User: The target is RidA, an enamine deaminase from the Terrabacteria group, and the site is a helical patch bordered by loops. The binder is a 92-residue minibinder.

Target sequence: MERPVNEIVNAPGLAEPVGFAHAVVAGPGRTVYLGGQTAQGPDGRIVGSTVVEQFDVAAGNVVTALAAAGGTPDQLVRMVIYTTAVPEYKASLAELAPVWRKHFGRYYPAVALLGVAALFDEEALVELVGTAVVPG

Starting binder: DENATLTIIVKLGEIVTVENLAEAFKKLGINEIVVVVDEDQDGKEGYVDVFIFFFDEKGNAIKQIDEEVESEDDEVEAIISVKDGKLTVILN

The two are predicted to dock like this:
Amino acid sequence: MERPVNEIVNAPGLAEPVGFAHAVVAGPGRTVYLGGQTAQGPDGRIVGSTVVEQFDVAAGNVVTALAAAGGTPDQLVRMVIYTTAVPEYKASLAELAPVWRKHFGRYYPAVALLGVAALFDEEALVELVGTAVVPG
Amino acid sequence: DENATLTIIVKLGEIVTVENLAEAFKKLGINEIVVVVDEDQDGKEGYVDVFIFFFDEKGNAIKQIDEEVESEDDEVEAIISVKDGKLTVILN
């Protein structure tokens, strides 16, 4: 494996991180600020009816947007996950693990999961907001 | 008592949930264990992806294991033990 662009730093004095890194130290590069991605399909409609289904589509949209900016998922430094359905999200963690691996690999950037009262599209259960640093 | 061992056999594509755990697990705050075996995303022949989640009584994940495991039959044996308050996991 090539030397990773990003350095994962987990603080020994904090609780063990589950599904995120405490910090990510980016290497030199260009910062990519990704717009929020829901499970929006090409026609603008939300695809899927569960947190797991919508996360799968939204994560694919993140990867697509990042690729258009010249990046790959291992170059993400931060992801904020907004959900209107925190209980369902928590109940879905085991099902979400393979979905995460599919889109982002064995890599967890600095991730935050937050519940919100609503998302702009009423049918959206999740919205993913990523930041990456792309070398060169 | 204070020591316990749980052996779980999980096949490719399965999610296995184990509840009603021995007291040794509960003393570590573990109320539920979920094991997931999925296709290896790197495409390595003879390997599978294994995820193990340890949940507390509130449904929070307090530990996660994420391993790539060599498997001849697309089947994994997870041996999960507590001895002297220490959790260990062996994947075969």

How do they meet?

Reply: The binder's strands lie across target L93, A94, A97 and P98, while its aspartates pair with target R101 and R106. All structures and outcomes here come from comparing computed models, not from measurements. Each trial is judged against the parent sequence, meaning the best design so far.

User: On the binder's strands, T17 has no stable contact and V34 rests on target A94. What happens to binding in the T17K+V34A variant?

Reply: It likely goes up, and this becomes the parent sequence. K17 forms a salt bridge with target E95 and a hydrogen bond to the backbone of target A91. A34 only grazes target A94, which binder I15 now meets. The new charge pair may help, but neither substitution is tested alone.

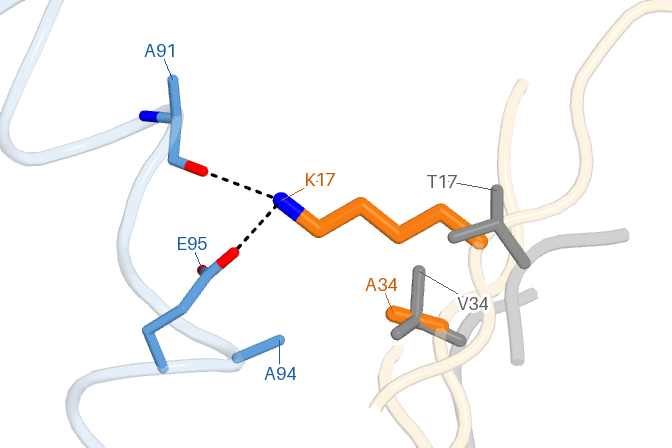
T17K+V34A beside target A91, A94 and E95, with old side chains gray, new ones orange and target residues blue. Only one of the repeated predictions is pictured each time, with dashes for its possible hydrogen bonds; only those that persist from model to model count as bonds in the text.

User: Binder G59, in a loop, just brushes target K90. Will the target be bound less tightly after G59N?

Reply: No, it is predicted to be bound about equally tightly. N59 leans against target K90, but that contact seems to add little. The parent sequence stays.

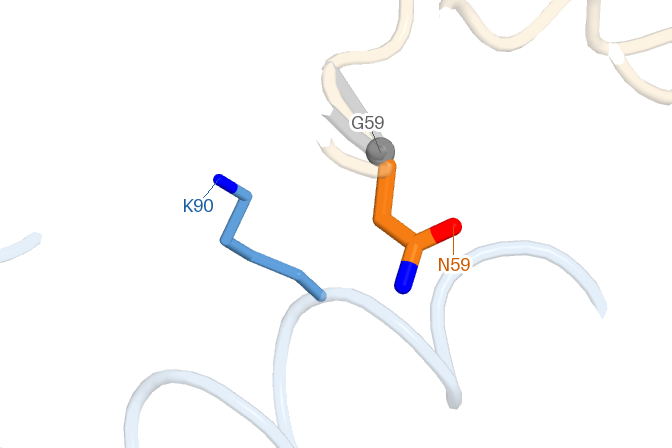
G59N beside target K90.

User: Binder K17 engages target A91 and E95, and D66, on the fifth strand, pairs with target R101 and R106. Would K17A+D66A be preferred over the parent sequence?

Reply: No, the parent sequence is predicted to bind far better. A17 has no lasting contact, A66 hardly reaches target R101, and binder D49 loses its salt bridge to target R106. Removing charge pairs probably explains the drop, though each substitution's share is unknown.

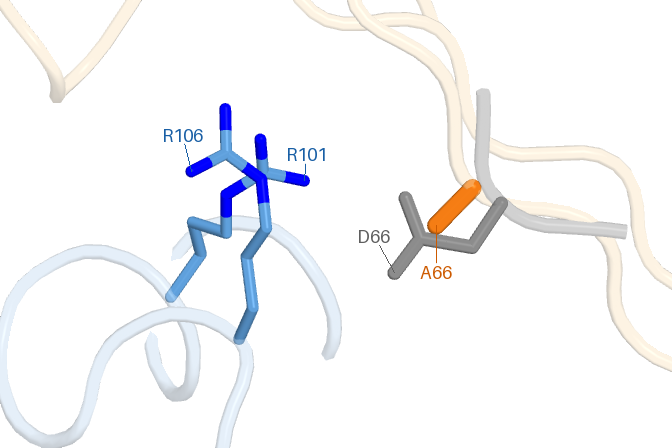
D66A with target R101 and R106.

User: Binder F25, in the first helix, and E70, on the fifth strand, make no regular contact with the target. Weaker or stronger: the binder with F25Y+E70Y?

Reply: Neither, by prediction. The tyrosines also stay out of the interface, presumably why they make no difference, and they are not kept.

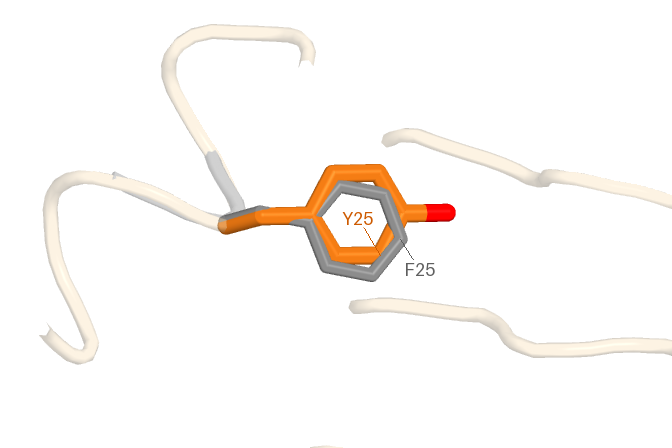
F25Y, with no target residue near enough to draw.

User: The binder's strand residues E32 and I90 also lack a target partner. Does E32L+I90T compromise binding relative to the parent sequence?

Reply: No, its modelled binding matches that of the parent sequence, which stays. Neither L32 nor T90 picks up a lasting contact.

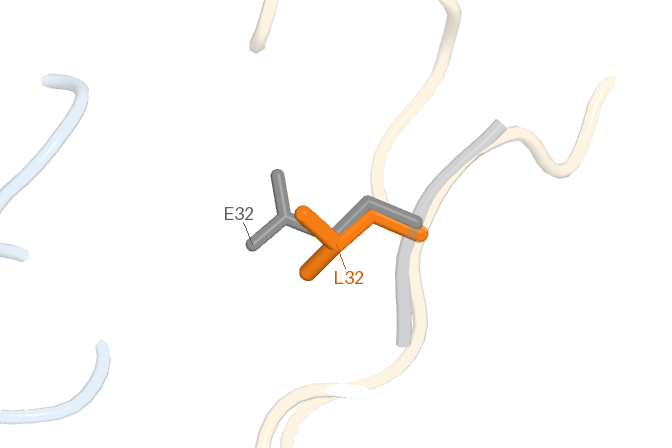
E32L, with no target residue within drawing range.

User: Binder I15, on the second strand, lies against target A94 and E95. Evaluate the effect of I15R on affinity.

Reply: Predicted affinity decreases, so I15 stays. R15 pairs with target E95 and hydrogen-bonds to the backbone of target A91, but binder K17 loses its own bridge to E95. The arginine seems to compete for a partner already served while giving up nonpolar contact with target A94.

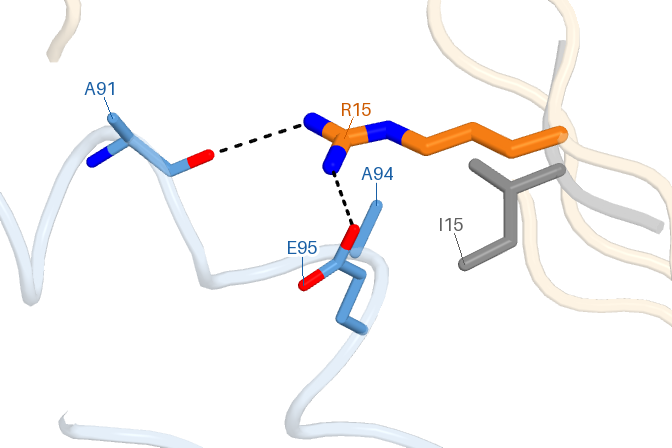
I15R with target A91, A94 and E95.

User: Binder D66 bridges to target R101 and R106. What happens to binding in the D66E variant?

Reply: It likely stays put, and D66 remains. E66 keeps the bridge to target R101, loses the one to R106, and touches and hydrogen-bonds to target Y108. The longer acid appears to make an even trade.

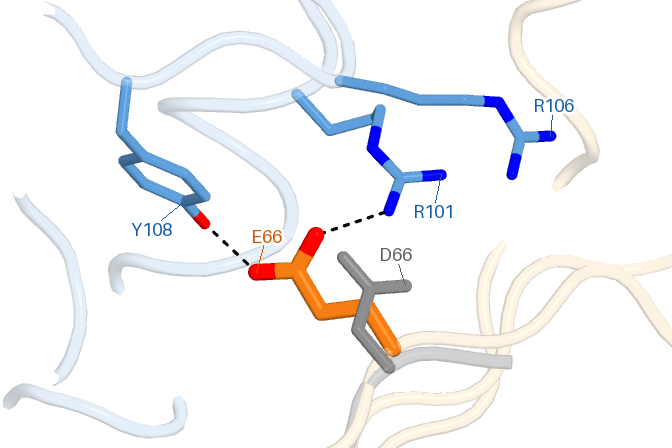
D66E with target R101, R106 and Y108.

User: Binder V36, on the third strand, sits against target A94 and P98. Will the target be bound less tightly after V36W?

Reply: Yes, far less tightly in the prediction, so V36 stays. W36 reaches target A97, P98 and R101, but binder F51 loses target A97 and binder F53 loses target L93. The bulky ring probably props apart surfaces that valine lets fit closely.

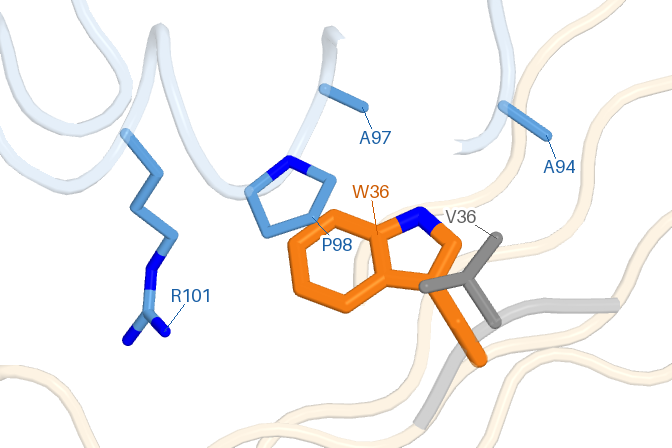
V36W with target A94, A97, P98 and R101.

User: Further along that strand, binder D38 touches target P98. Would D38E be preferred for engaging the target?

Reply: No, the parent sequence is expected to bind better. E38 still touches target P98 and adds a salt bridge to R101, yet binder F51 and F53 again lose target A97 and L93, respectively. The extra charge pair apparently fails to repay the disturbed packing.

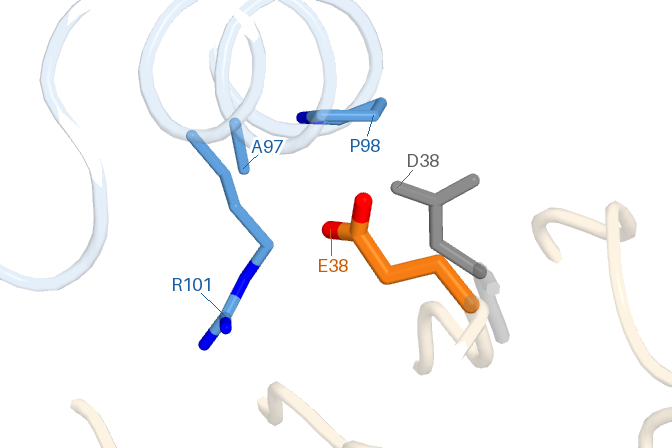
D38E with target A97, P98 and R101.

User: In the binder's loops, Q41 rests on target R101, and A61 skims target V18 and L93. Weaker or stronger: the binder with Q41D+A61L?

Reply: Weaker, as modelled, so both are dropped. D41 adds a salt bridge to target R106 and L61 settles onto target V18 and L93. However, binder F53 loses target L93, and binder K58 loses its backbone hydrogen bond to target K90. Leucine may displace its neighbors, but either substitution could be responsible.

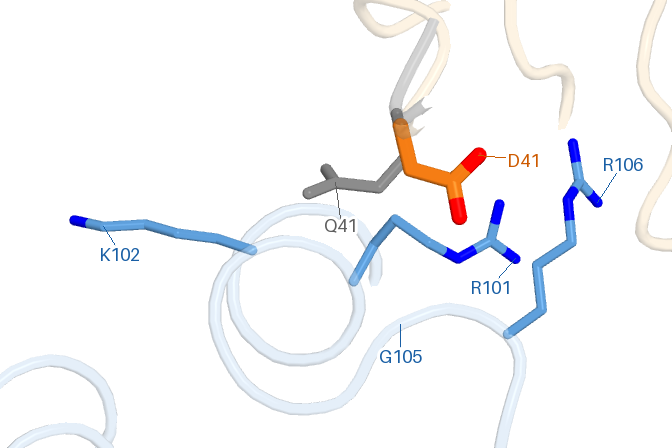
Q41D with target R101, K102, G105 and R106.

User: Binder F55, on the fourth strand, contacts target L93. Does F55L compromise binding?

Reply: No, predicted binding matches the parent sequence, which keeps F55. L55 scarcely reaches target L93, while binder F51, Q64 and D66 gain contacts with target P98, Y108 and R106, respectively. Those gains may offset the loss, or the ring may contribute little.

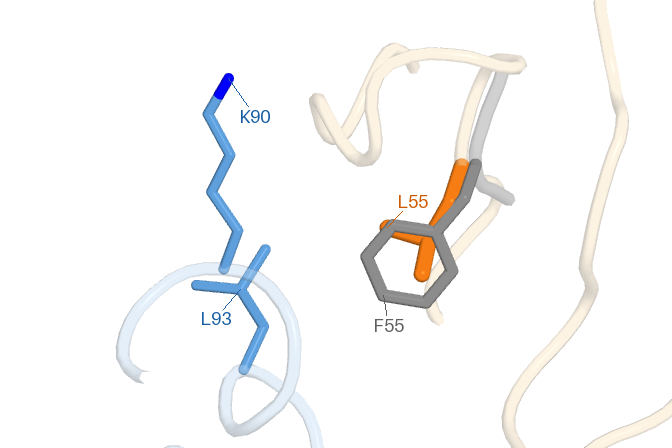
F55L with target K90 and L93.

User: Binder Q64, on the fifth strand, currently lies against target V18. Evaluate the effect of Q64F on affinity.

Reply: Predicted affinity increases, and Q64F joins the parent sequence. F64 packs against target Y108, and the meeting of two aromatic rings plausibly buries more nonpolar surface. Elsewhere, binder F51 gains target P98, binder Q41 gains target K102, and binder D42 bridges to target R101 as binder D66 lets go of it.

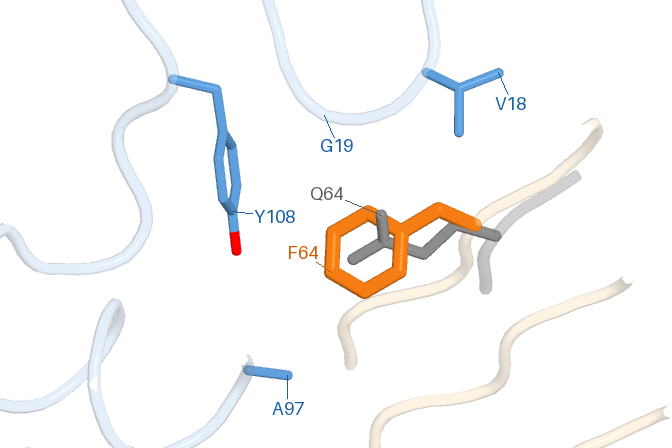
Q64F with target V18, G19, A97 and Y108.

User: On the same strand, binder I62 grazes target V18 and binder E67 grazes target R106. What happens to binding in the I62M+E67W variant?

Reply: It likely stays put, and neither is kept. M62 and W67 remain at the fringe of the same target residues, so their bulk seems to go unused. Binder E68 loses a salt bridge to target R101 without evident cost.

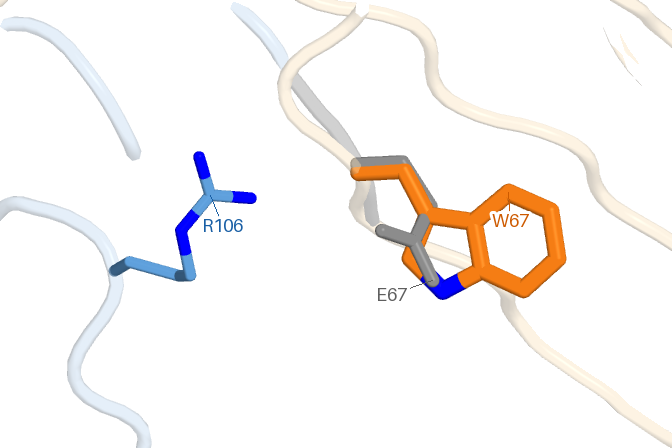
E67W beside target R106.

User: Binder Q41 now touches target R101 and K102, while A61 still skims target V18 and L93. Will the target be bound less tightly after Q41D+A61L in this parent sequence?

Reply: Yes, it is predicted to be bound far less tightly, and the pair is dropped again. L61 meets target V18 and L93. D41 gives up target K102 and, along with binder D66, bridges to target R101, while binder D42 and E68 lose their bridges to it. Binder F51 also loses target P98. The acids may merely swap places as packing suffers, though the two substitutions remain entangled.

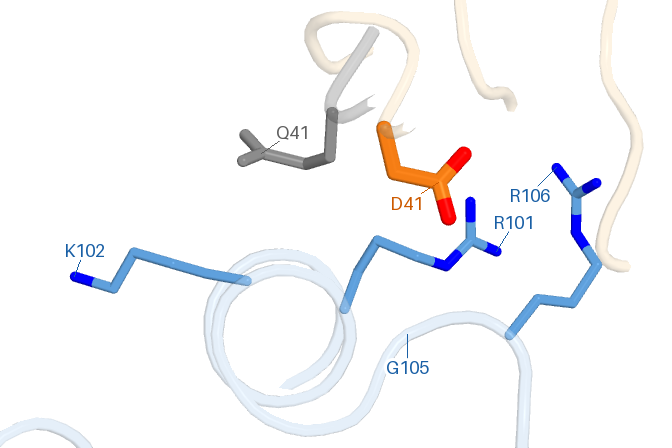
Q41D near target R101, K102, G105 and R106.

User: Binder A78, on the sixth strand, has no persistent target contact. Would A78V be preferred over the parent sequence?

Reply: No; neither is predicted to bind better, so A78 stays. V78 is likewise outside the interface, where added bulk presumably offers the target nothing.

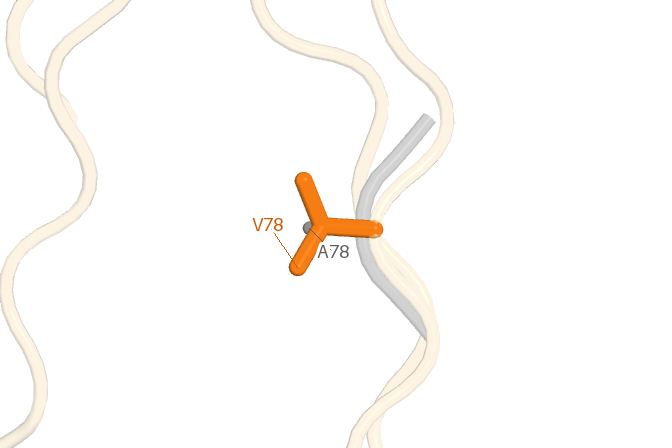
A78V, with no target residue close enough to show.

User: Binder K17 pairs with target E95, and binder F64 lies against target Y108. Weaker or stronger: the binder with K17T+F64Q?

Reply: Weaker, in the prediction, so K17 and F64 stay. T17 has no stable partner, and Q64 offers target Y108 a hydrogen bond in place of ring packing. This double reversion fits the earlier gain from Q64F, but does not isolate the value of K17.

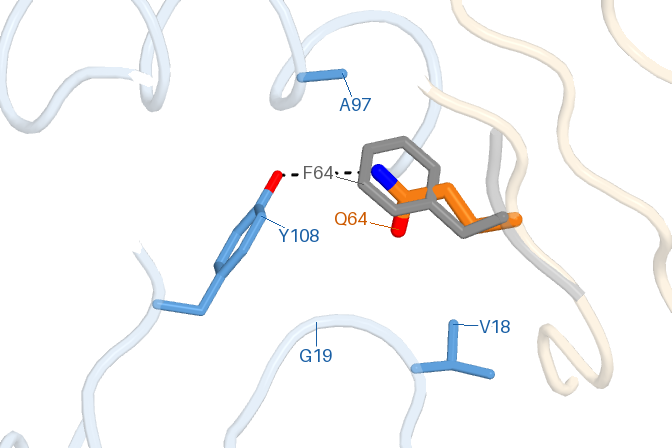
F64Q with target V18, G19, A97 and Y108.

User: Binder Q41 lies along target R101 and K102. Does Q41E compromise binding?

Reply: No, computed binding matches the parent sequence, which is unchanged. E41 keeps both contacts. Negative charge here is therefore unlikely to explain the Q41D+A61L results by itself; aspartate's shorter reach or the leucine could be the cause.

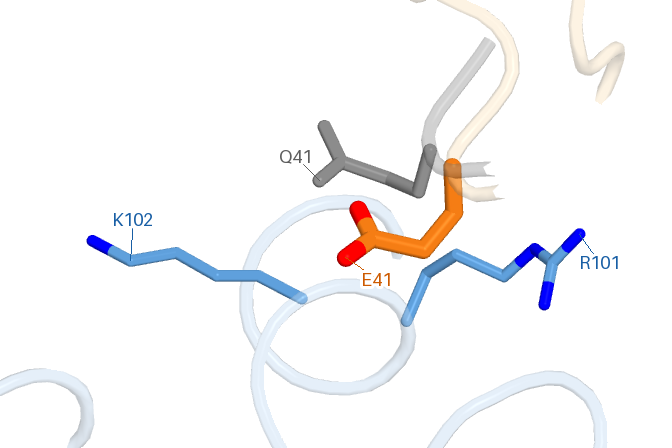
Q41E with target R101 and K102.

User: With binder Q41 on those same residues and G59 just brushing target K90, evaluate the effect of Q41H+G59N on affinity.

Reply: There is no discernible effect on predicted affinity, and neither is kept. H41 holds both contacts and adds a hydrogen bond to the backbone of target K102, while N59 hardly meets target K90. Position 41 seems to accept different side chains that reach both basic residues.

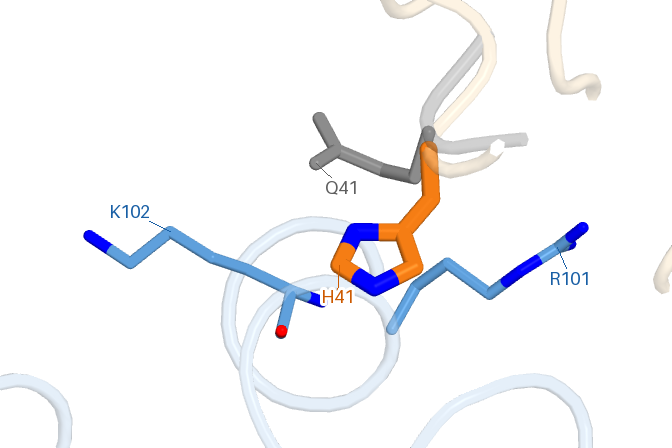
Q41H with target R101 and K102.

User: Binder D66 now touches target R106 and Y108, with a salt bridge and a backbone hydrogen bond to the first and a hydrogen bond to the second. What happens to binding in the D66Y variant?

Reply: It likely goes down, so D66 stays. Y66 rests against target R101 and R106 and hydrogen-bonds to R101, but the salt bridge and the contacts with target Y108 disappear. Since glutamate is tolerated in an earlier parent sequence, negative charge is probably what suits this position.

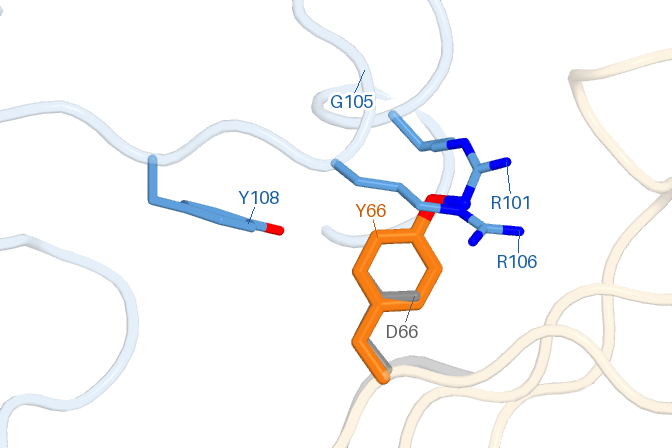
D66Y with target R101, G105, R106 and Y108.

User: Which design is best overall?

Reply: The one carrying T17K+V34A+Q64F. It is predicted to bind far better than the starting binder, and its interface is modelled with confidence.

Final sequence: DENATLTIIVKLGEIVKVENLAEAFKKLGINEIAVVVDEDQDGKEGYVDVFIFFFDEKGNAIKFIDEEVESEDDEVEAIISVKDGKLTVILN

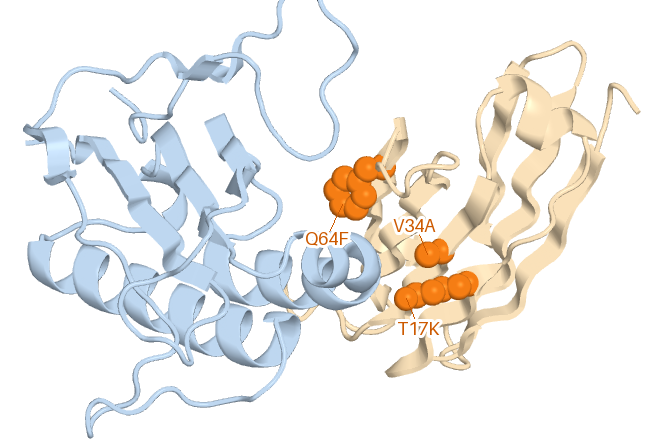
The whole final complex, with the target pale blue, the binder pale orange and the side chains that differ from the start as orange spheres.

User: What does this target want from a binder?

Reply: The predictions favor a close-fitting nonpolar center with complementary charges around it. Binder I15, V36, F51, F53 and F55 cover target L93, A94, A97 and P98. Position 36 does better with compact valine than tryptophan, and position 15 with isoleucine than arginine, while 55 tolerates leucine. Phenylalanine at 64, against target Y108, is the one gain traced to a single substitution.

Around that center, the models favor an acid at binder position 66, near target R106 and Y108, with binder D42, D49 and E68 facing target R101. Lysine at 17 complements target E95, although its predicted benefit comes together with alanine at 34. Position 41 accepts glutamine, glutamate or histidine.

The predictions argue against bulk at 36, lengthening the acid at 38, a second positive residue competing for target E95, removing the acid at 66, and combining Q41D with A61L. Substitutions away from the interface change little, and a new salt bridge seems a poor bargain when it costs existing packing.